A lone phenylalanine stands out among the arginines and alanines of this mostly helical site on a Streptomyces HTH merR-type domain-containing protein. The binder is a nanobody, and each mutant is compared with the parent sequence, meaning the best design up to that point. Every effect described rests on a model's assessment of a predicted interface, so structures and outcomes alike are computed rather than measured.

Target sequence: MARPGDRDLAHGREDADGNIWFTVAQAAAFTGRDRQTIYSWERRGHLDRNQAREDEHGRRIYSQQQIAAAERKARHNAAEAQRVAA

Starting nanobody: QVQLQESGGGLVQPGGSLRLSCAASGFTFSYYLMSWVRQAPGKGLEVVSDIYVNGIYKYYADSVRGRFTISRDNAKNTLYLQMNSLKPEDTAVYYCAKFFYSPDGGSGMYRGPGTQVTVSS

Co-folded model of the target and the binder:
Amino acid sequence: MARPGDRDLAHGREDADGNIWFTVAQAAAFTGRDRQTIYSWERRGHLDRNQAREDEHGRRIYSQQQIAAAERKARHNAAEAQRVAA
Amino acid sequence: QVQLQESGGGLVQPGGSLRLSCAASGFTFSYYLMSWVRQAPGKGLEVVSDIYVNGIYKYYADSVRGRFTISRDNAKNTLYLQMNSLKPEDTAVYYCAKFFYSPDGGSGMYRGPGTQVTVSS
Repeated sequence: MARPGDRDLAHGREDADGNIWFTVAQAAAFTGRDRQTIYSWERRGHLDRNQAREDEHGRRIYSQQQIAAAERKARHNAAEAQRVAA
Repeated sequence: QVQLQESGGGLVQPGGSLRLSCAASGFTFSYYLMSWVRQAPGKGLEVVSDIYVNGIYKYYADSVRGRFTISRDNAKNTLYLQMNSLKPEDTAVYYCAKFFYSPDGGSGMYRGPGTQVTVSS
């Protein structure tokens, strides 16, 4: 898993208005997933690349709300495929 | 292996409060989004609340917003749900959950055995 394991990445980057933005790597850390999972959300339409902005390095960034919403959409079917913790 | 154990449920009158706890082990708790999910009698699972890895961003279902508060203590590997102003419709088994999703199509959640909350006169 390409999750950085650090809280700094999971906090994203705050803009001047107090909104939090995430690169793909930061979104993975924020949600506890890996980058491949974020790419899967883009492919499946849970996360709309056309709504992304760019940071100063040309990397796509998403708002905190966009990432959280994609995560909830992606796990919709997972709530019905339950597993009891071992 | 992932282990989750809920506690703190019980019988309470409408308007009352309960605090649920979830002891987590078998994974690095602080790295993961954690959730409370409930199942009322005869109904499907409902995600009640999420707390994201940064500990700041939280989600609440509309039915509980303003009444329930999710929190986590990463040092104690514990997830909490403070439930205030309880209503009969909050009656359910409450589960602590760790969702997983794989790009290969494997998905689901780990959850504990649950703790019963009953809100009744």

Numbering is sequential along each chain and follows no antibody scheme. All substitutions are in the binder.

## Tyr59Glu

Tyr59 in CDR2 rests against target Arg72. With Tyr59Glu, the binder is predicted to outperform the parent sequence, and the substitution is carried forward. Glu59 forms a salt bridge with Arg72, which probably suits the positive guanidinium group better than an aromatic contact does. Elsewhere, binder Asn54 gains a hydrogen bond to the backbone of target Ala10.

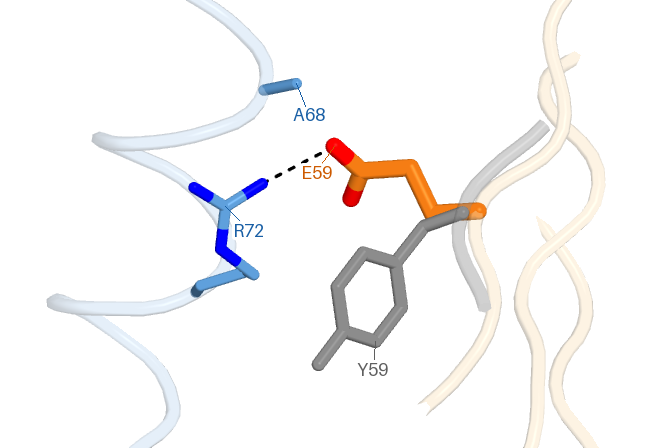
Tyr59Glu, with the old side chain in gray, the new one in orange, and target Ala68 and Arg72 in blue. Each close-up shows one of several predicted models, with close polar atoms joined by dashes; the discussion ignores those that don't recur across predictions.

## Val53Pro

Val53 in CDR2 touches target Ala10, Phe30 and Thr31, and shares a backbone hydrogen bond with Phe30. Predicted binding after Val53Pro is reduced. Proline still meets Phe30 and Thr31 but loses Ala10 and the hydrogen bond, likely because it has no amide hydrogen to donate and constrains the backbone.

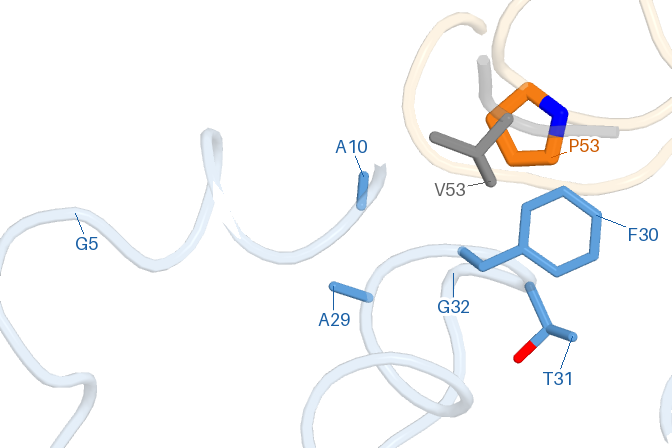
Val53Pro near target Ala10, Phe30 and Thr31.

## Asp50Lys

Asp50 in CDR2 makes a salt bridge with target Arg75. Between Asp50Lys and the parent sequence, the parent has a large advantage in predicted binding. The mutant cannot be placed reliably on the target, plausibly because an attractive pair has become two positive charges.

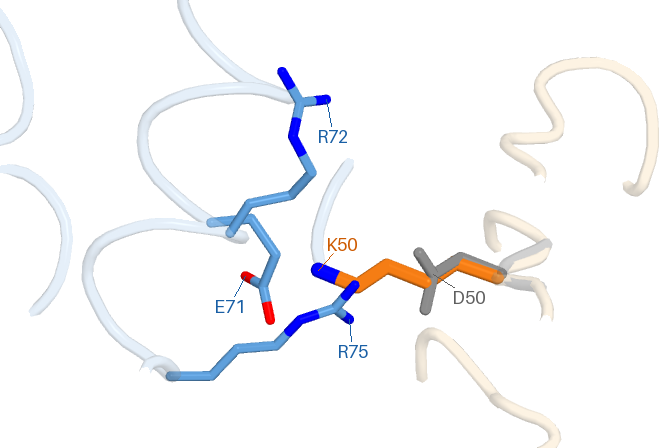
Asp50Lys overlaid on the parent's pose, with target Glu71, Arg72 and Arg75.

## Gly108Tyr

Gly108 in CDR3 only grazes target Ala78 and Ala81. With Gly108Tyr included, the binder is expected to track the parent sequence closely, so glycine stays. The ring lies against target Ala79, and binder residues 107 and 109 gain backbone hydrogen bonds to that alanine. These added contacts bring no evident benefit.

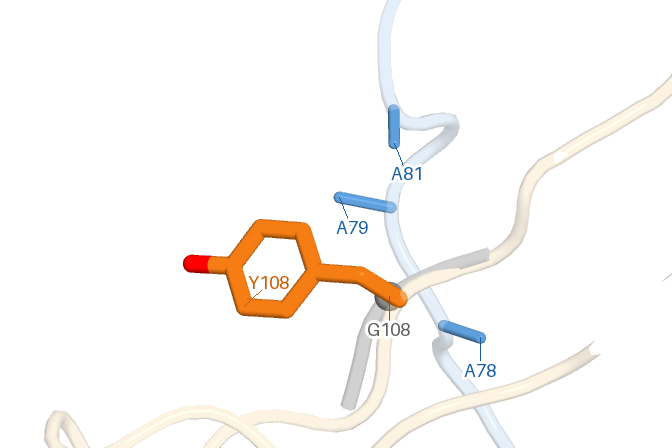
Gly108Tyr beside target Ala78, Ala79 and Ala81.

## Val53Tyr

Val53Tyr puts a large ring where valine fits against target Ala10, Phe30 and Thr31. As modelled, the binder falls far short of the parent sequence. No dependable arrangement of the complex emerges, and the space that accommodates valine is probably too small for tyrosine.

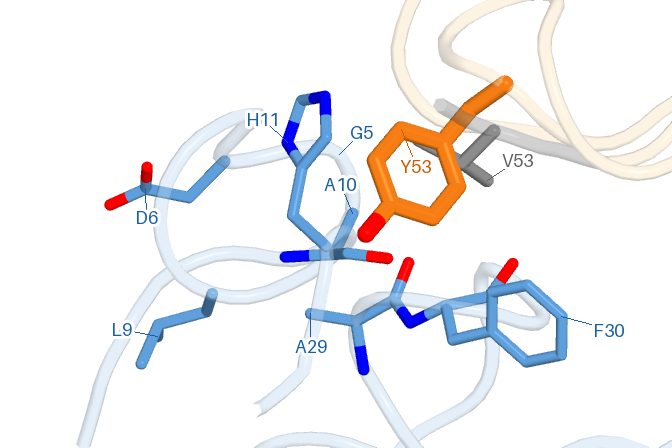
Val53Tyr superimposed on the parent's pose, near target Ala10, His11, Ala29 and Phe30.

## Tyr57Phe

Tyr57 in CDR2 lies against target Phe30, Gln64 and Ala68. Computed binding after Tyr57Phe is essentially unchanged, and tyrosine is retained. Phenylalanine touches the same residues, suggesting that the hydroxyl adds little to the ring's packing.

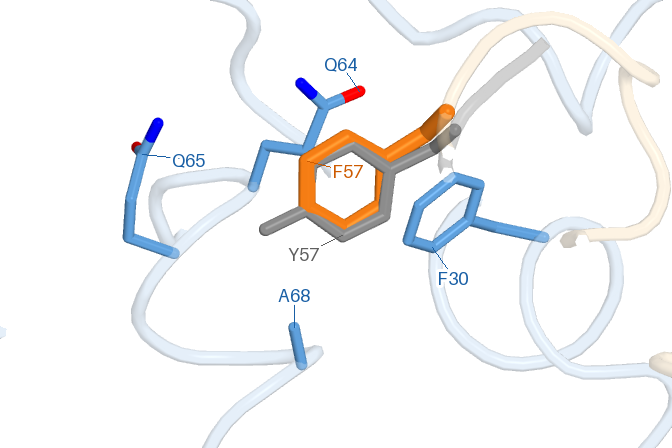
Tyr57Phe with target Phe30, Gln64, Gln65 and Ala68.

## Tyr31Ser

Tyr31 in CDR1 contacts Arg3, near the target's N-terminus. Setting Tyr31Ser against the parent sequence gives the mutant the advantage in predicted binding, and it becomes the new parent. Serine merely brushes target Gly32, but binder Leu33 gains a backbone hydrogen bond with target Thr31, and the backbone of binder Asp104 bonds to target Arg44. Removing the bulky ring may let the loops settle closer.

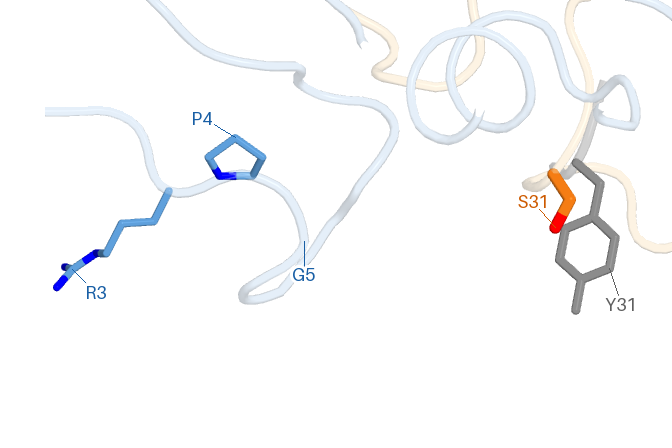
Tyr31Ser near target Arg3, Pro4 and Gly5.

## Ser107Leu

Ser107 in CDR3 touches target Ala78 and hydrogen-bonds to its backbone. As long as Ser107Leu is included, the binder is expected to fare far worse than the parent sequence. Leucine meets target Arg75 and Ala78 without that bond, while binder Phe99 and Tyr101 lose packing against the same stretch of helix. A small polar side chain may be needed to seat this loop.

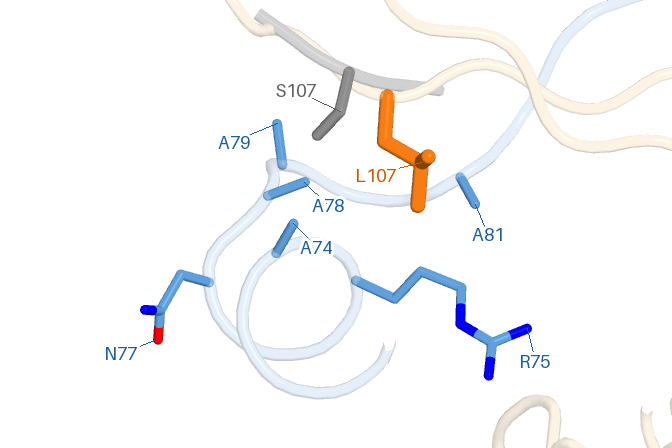
Ser107Leu alongside target Ala74, Arg75 and Ala78.

## Tyr32Arg

Tyr32 in CDR1 sits against target Gly32. With Tyr32Arg, the modelled binder underperforms the parent sequence. Arginine hydrogen-bonds to the Gly32 backbone but brings its positive charge close to target Arg33, and the backbone bond between binder Leu33 and target Thr31 disappears. Repulsion and poorer seating probably outweigh the new bond.

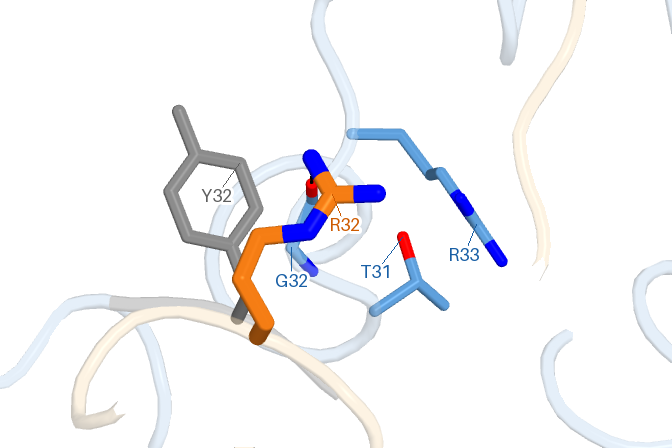
Tyr32Arg with target Thr31, Gly32 and Arg33.

## Asp50Tyr

Asp50Tyr replaces the acidic partner of target Arg75 with a neutral ring. Predicted binding after this substitution is sharply reduced. The binder's placement is too uncertain to yield contacts, but lost charge pairing together with added bulk is a reasonable explanation.

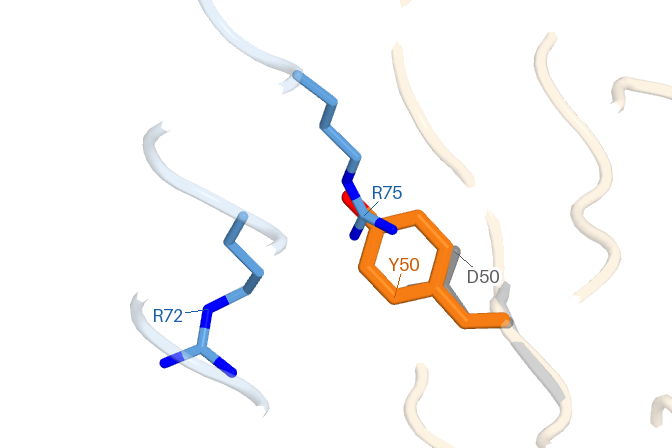
Asp50Tyr overlaid on the parent's pose, with target Arg72 and Arg75.

## Glu59Tyr

Glu59Tyr restores the starting residue where glutamate pairs with target Arg72. In predicted binding, the advantage goes to the parent sequence. Tyrosine still leans on Arg72 but cannot form a salt bridge, which supports charge as the reason to prefer glutamate.

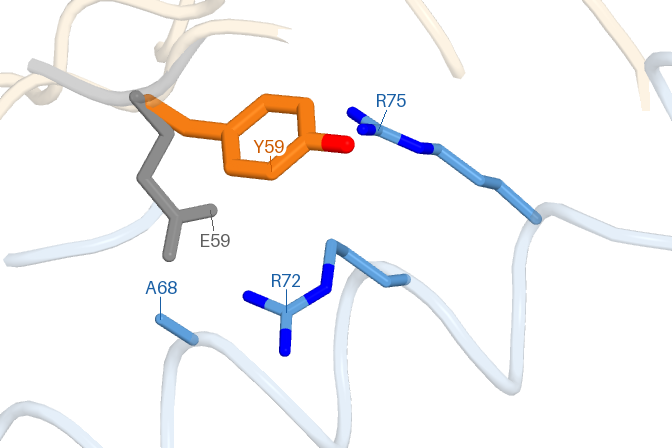
Glu59Tyr beside target Ala68, Arg72 and Arg75.

## Tyr101Asp

Tyr101 in CDR3 touches target Arg33, Thr37, Trp41, Glu71, Ala74 and Arg75, and hydrogen-bonds to Glu71. With Tyr101Asp included, the binder is expected to outbind the parent sequence by a wide margin, and the substitution is carried forward.

Aspartate forms a salt bridge with target Arg33 and a hydrogen bond with Thr37. New hydrogen bonds also link binder Ser35 to target Arg75, binder Ser107 to target Arg33, and the backbone of binder Gly105 to target Arg44. This polar network apparently outweighs both the lost ring packing and the nearby negative charge of target Asp34.

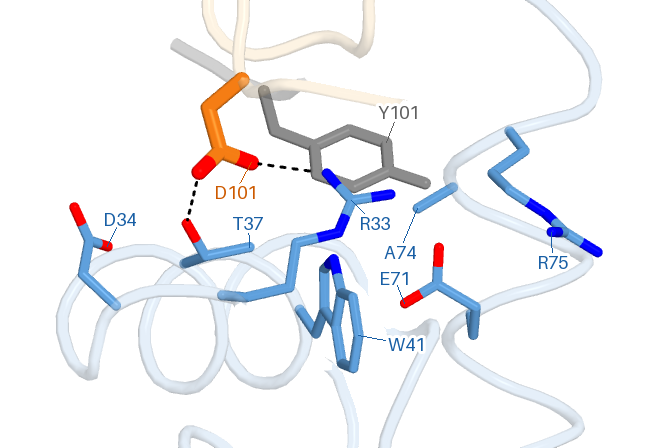
Tyr101Asp among target Arg33, Asp34, Thr37, Trp41 and Glu71.

## Tyr52Trp

Tyr52 in CDR2 nestles against target Phe30, Thr31 and Ala68. With Tyr52Trp, the binder is predicted to perform far below the parent sequence. Tryptophan keeps those neighbors and adds target Glu71, but the nanobody shifts: binder Val53 loses target Thr31, and binder Asn54 no longer packs against target Ala10. The larger ring seems to pry CDR2 out of position.

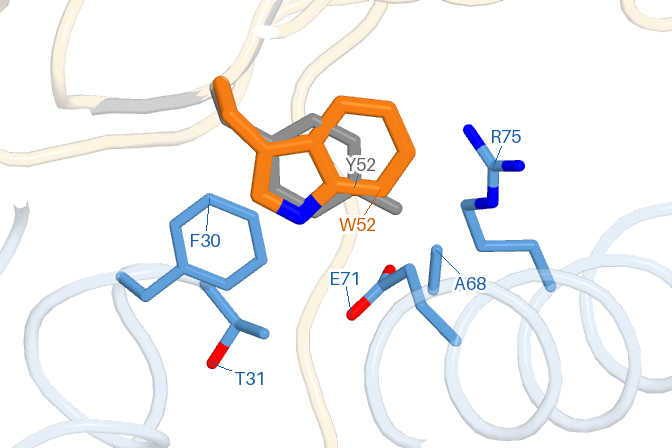
Tyr52Trp with target Phe30, Thr31, Ala68 and Glu71.

## Asp101Met

Asp101Met exchanges the carboxylate that engages target Arg33 and Thr37 for a nonpolar chain. Computed binding after the exchange is greatly reduced. Methionine keeps only the packing against Thr37. Relief from the like charge of target Asp34 evidently cannot offset losing the salt bridge and hydrogen bond.

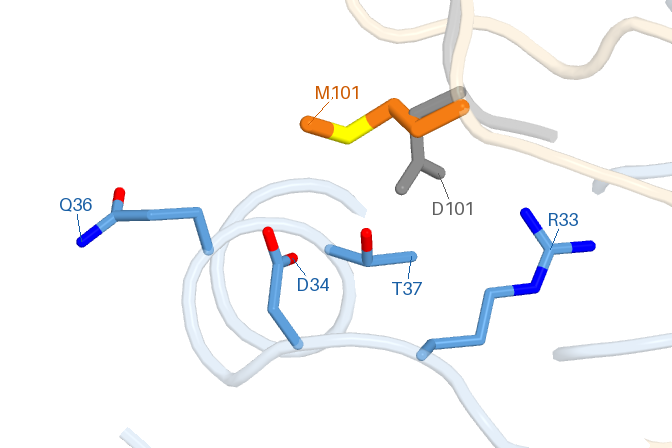
Asp101Met near target Arg33, Asp34, Gln36 and Thr37.

## Glu59Tyr alongside Asp101

In the parent that now carries Asp101, Glu59 both touches target Arg72 and pairs with its charge. Comparing Glu59Tyr with this parent sequence, predicted binding again favors the parent. Tyrosine retains only the packing, so the salt bridge appears useful in either background.

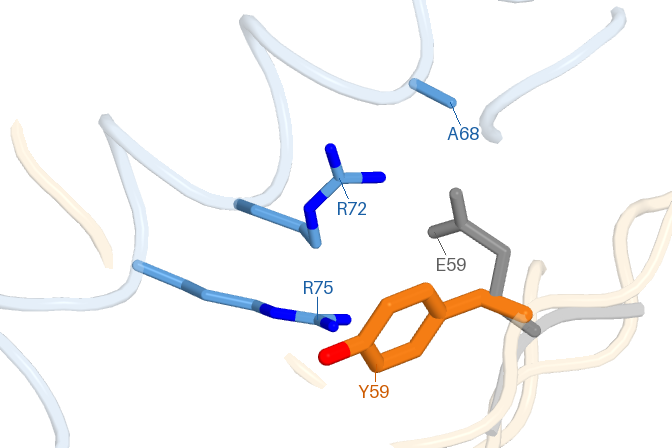
Glu59Tyr with target Ala68, Arg72 and Arg75.

## Asn54Ser

Asn54 in CDR2 contacts target Ala10, His11 and Phe30, and hydrogen-bonds to the Ala10 backbone. As long as Asn54Ser is included, the binder is expected to underperform the parent sequence. Serine reaches only His11 and may be too short to cover this patch. Further away, binder Ser35 and Ser107 lose their hydrogen bonds to target Arg75 and Arg33, respectively.

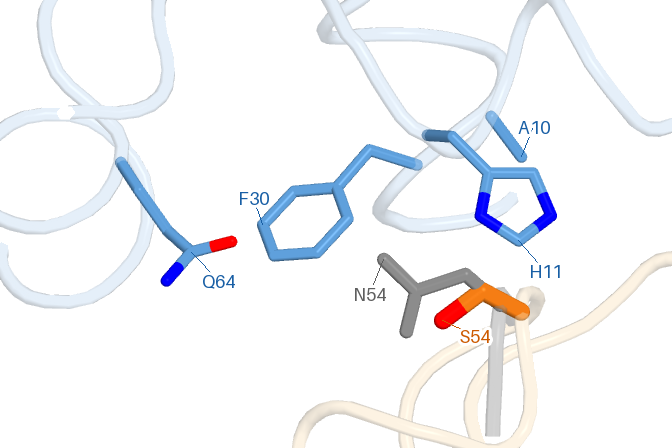
Asn54Ser near target Ala10, His11, Phe30 and Gln64.

## Asp50Gln

Asp50Gln places a neutral amide where aspartate pairs with target Arg75. As modelled, the binder trails the parent sequence. Glutamine touches and hydrogen-bonds to Arg75, but the nanobody moves, bringing binder Glu59 near the like charge of target Glu71. A hydrogen bond seems to replace the salt bridge only in part.

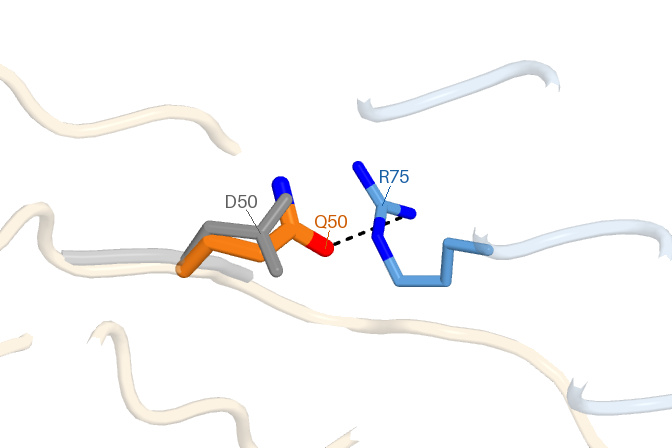
Asp50Gln beside target Arg75.

## Asn54Leu

Asn54Leu swaps the amide lying against target Ala10, His11 and Phe30 for a nonpolar side chain of similar size. Predicted binding after the swap is about the same, and asparagine stays. Leucine gives up the hydrogen bond and the Phe30 contact but still reaches Ala10 and His11. Taken with serine, this suggests that reach matters more here than polarity.

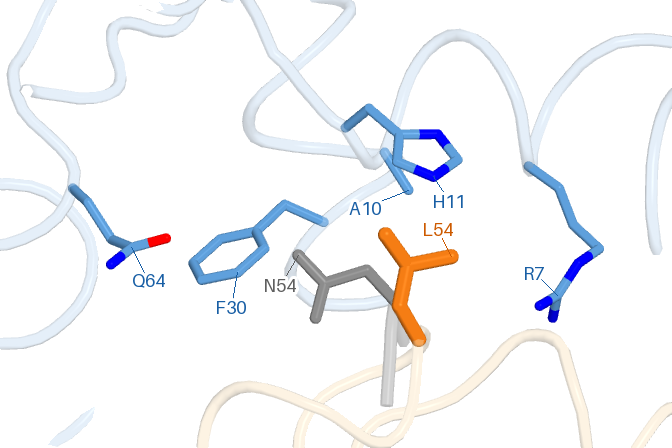
Asn54Leu with target Arg7, Ala10, His11 and Phe30.

## What the target favors

The best design of the series is Tyr31Ser + Tyr59Glu + Tyr101Asp. It is predicted to bind far better than the starting nanobody, and its interface is modelled with confidence.

Final sequence: QVQLQESGGGLVQPGGSLRLSCAASGFTFSSYLMSWVRQAPGKGLEVVSDIYVNGIYKEYADSVRGRFTISRDNAKNTLYLQMNSLKPEDTAVYYCAKFFDSPDGGSGMYRGPGTQVTVSS

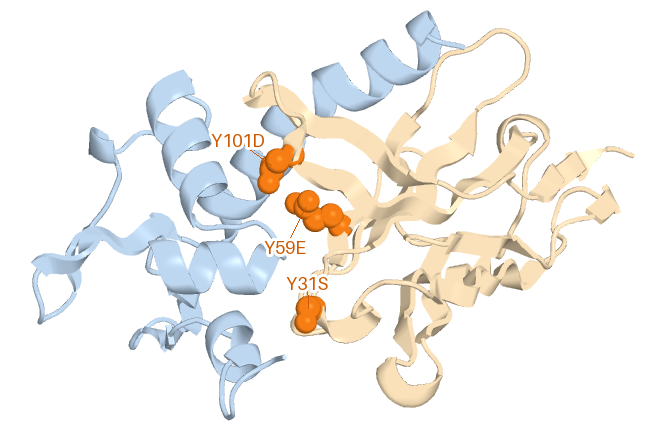
The whole final complex, with the target in pale blue, the binder in pale orange, and side chains that differ from the start as orange spheres.

The predictions favor acidic side chains facing the target's arginines: binder Asp50 with Arg75, Glu59 with Arg72, and Asp101 with Arg33. Every non-acidic alternative tried at these positions ranks lower, even when it touches more of the target.

Around target Phe30, the predictions favor a close fit from CDR2. That means tyrosine over tryptophan at binder position 52, a compact valine with its backbone hydrogen bond at 53, the reach of asparagine or leucine at 54, and either tyrosine or phenylalanine at 57. Serine is preferred to the larger residues tried at binder positions 31 and 107, while 108 accepts a ring without benefit.

The predictions argue against positive charge at binder positions 32 and 50, added bulk at 50, 52, 53 and 107, proline at 53, and a shorter side chain at 54.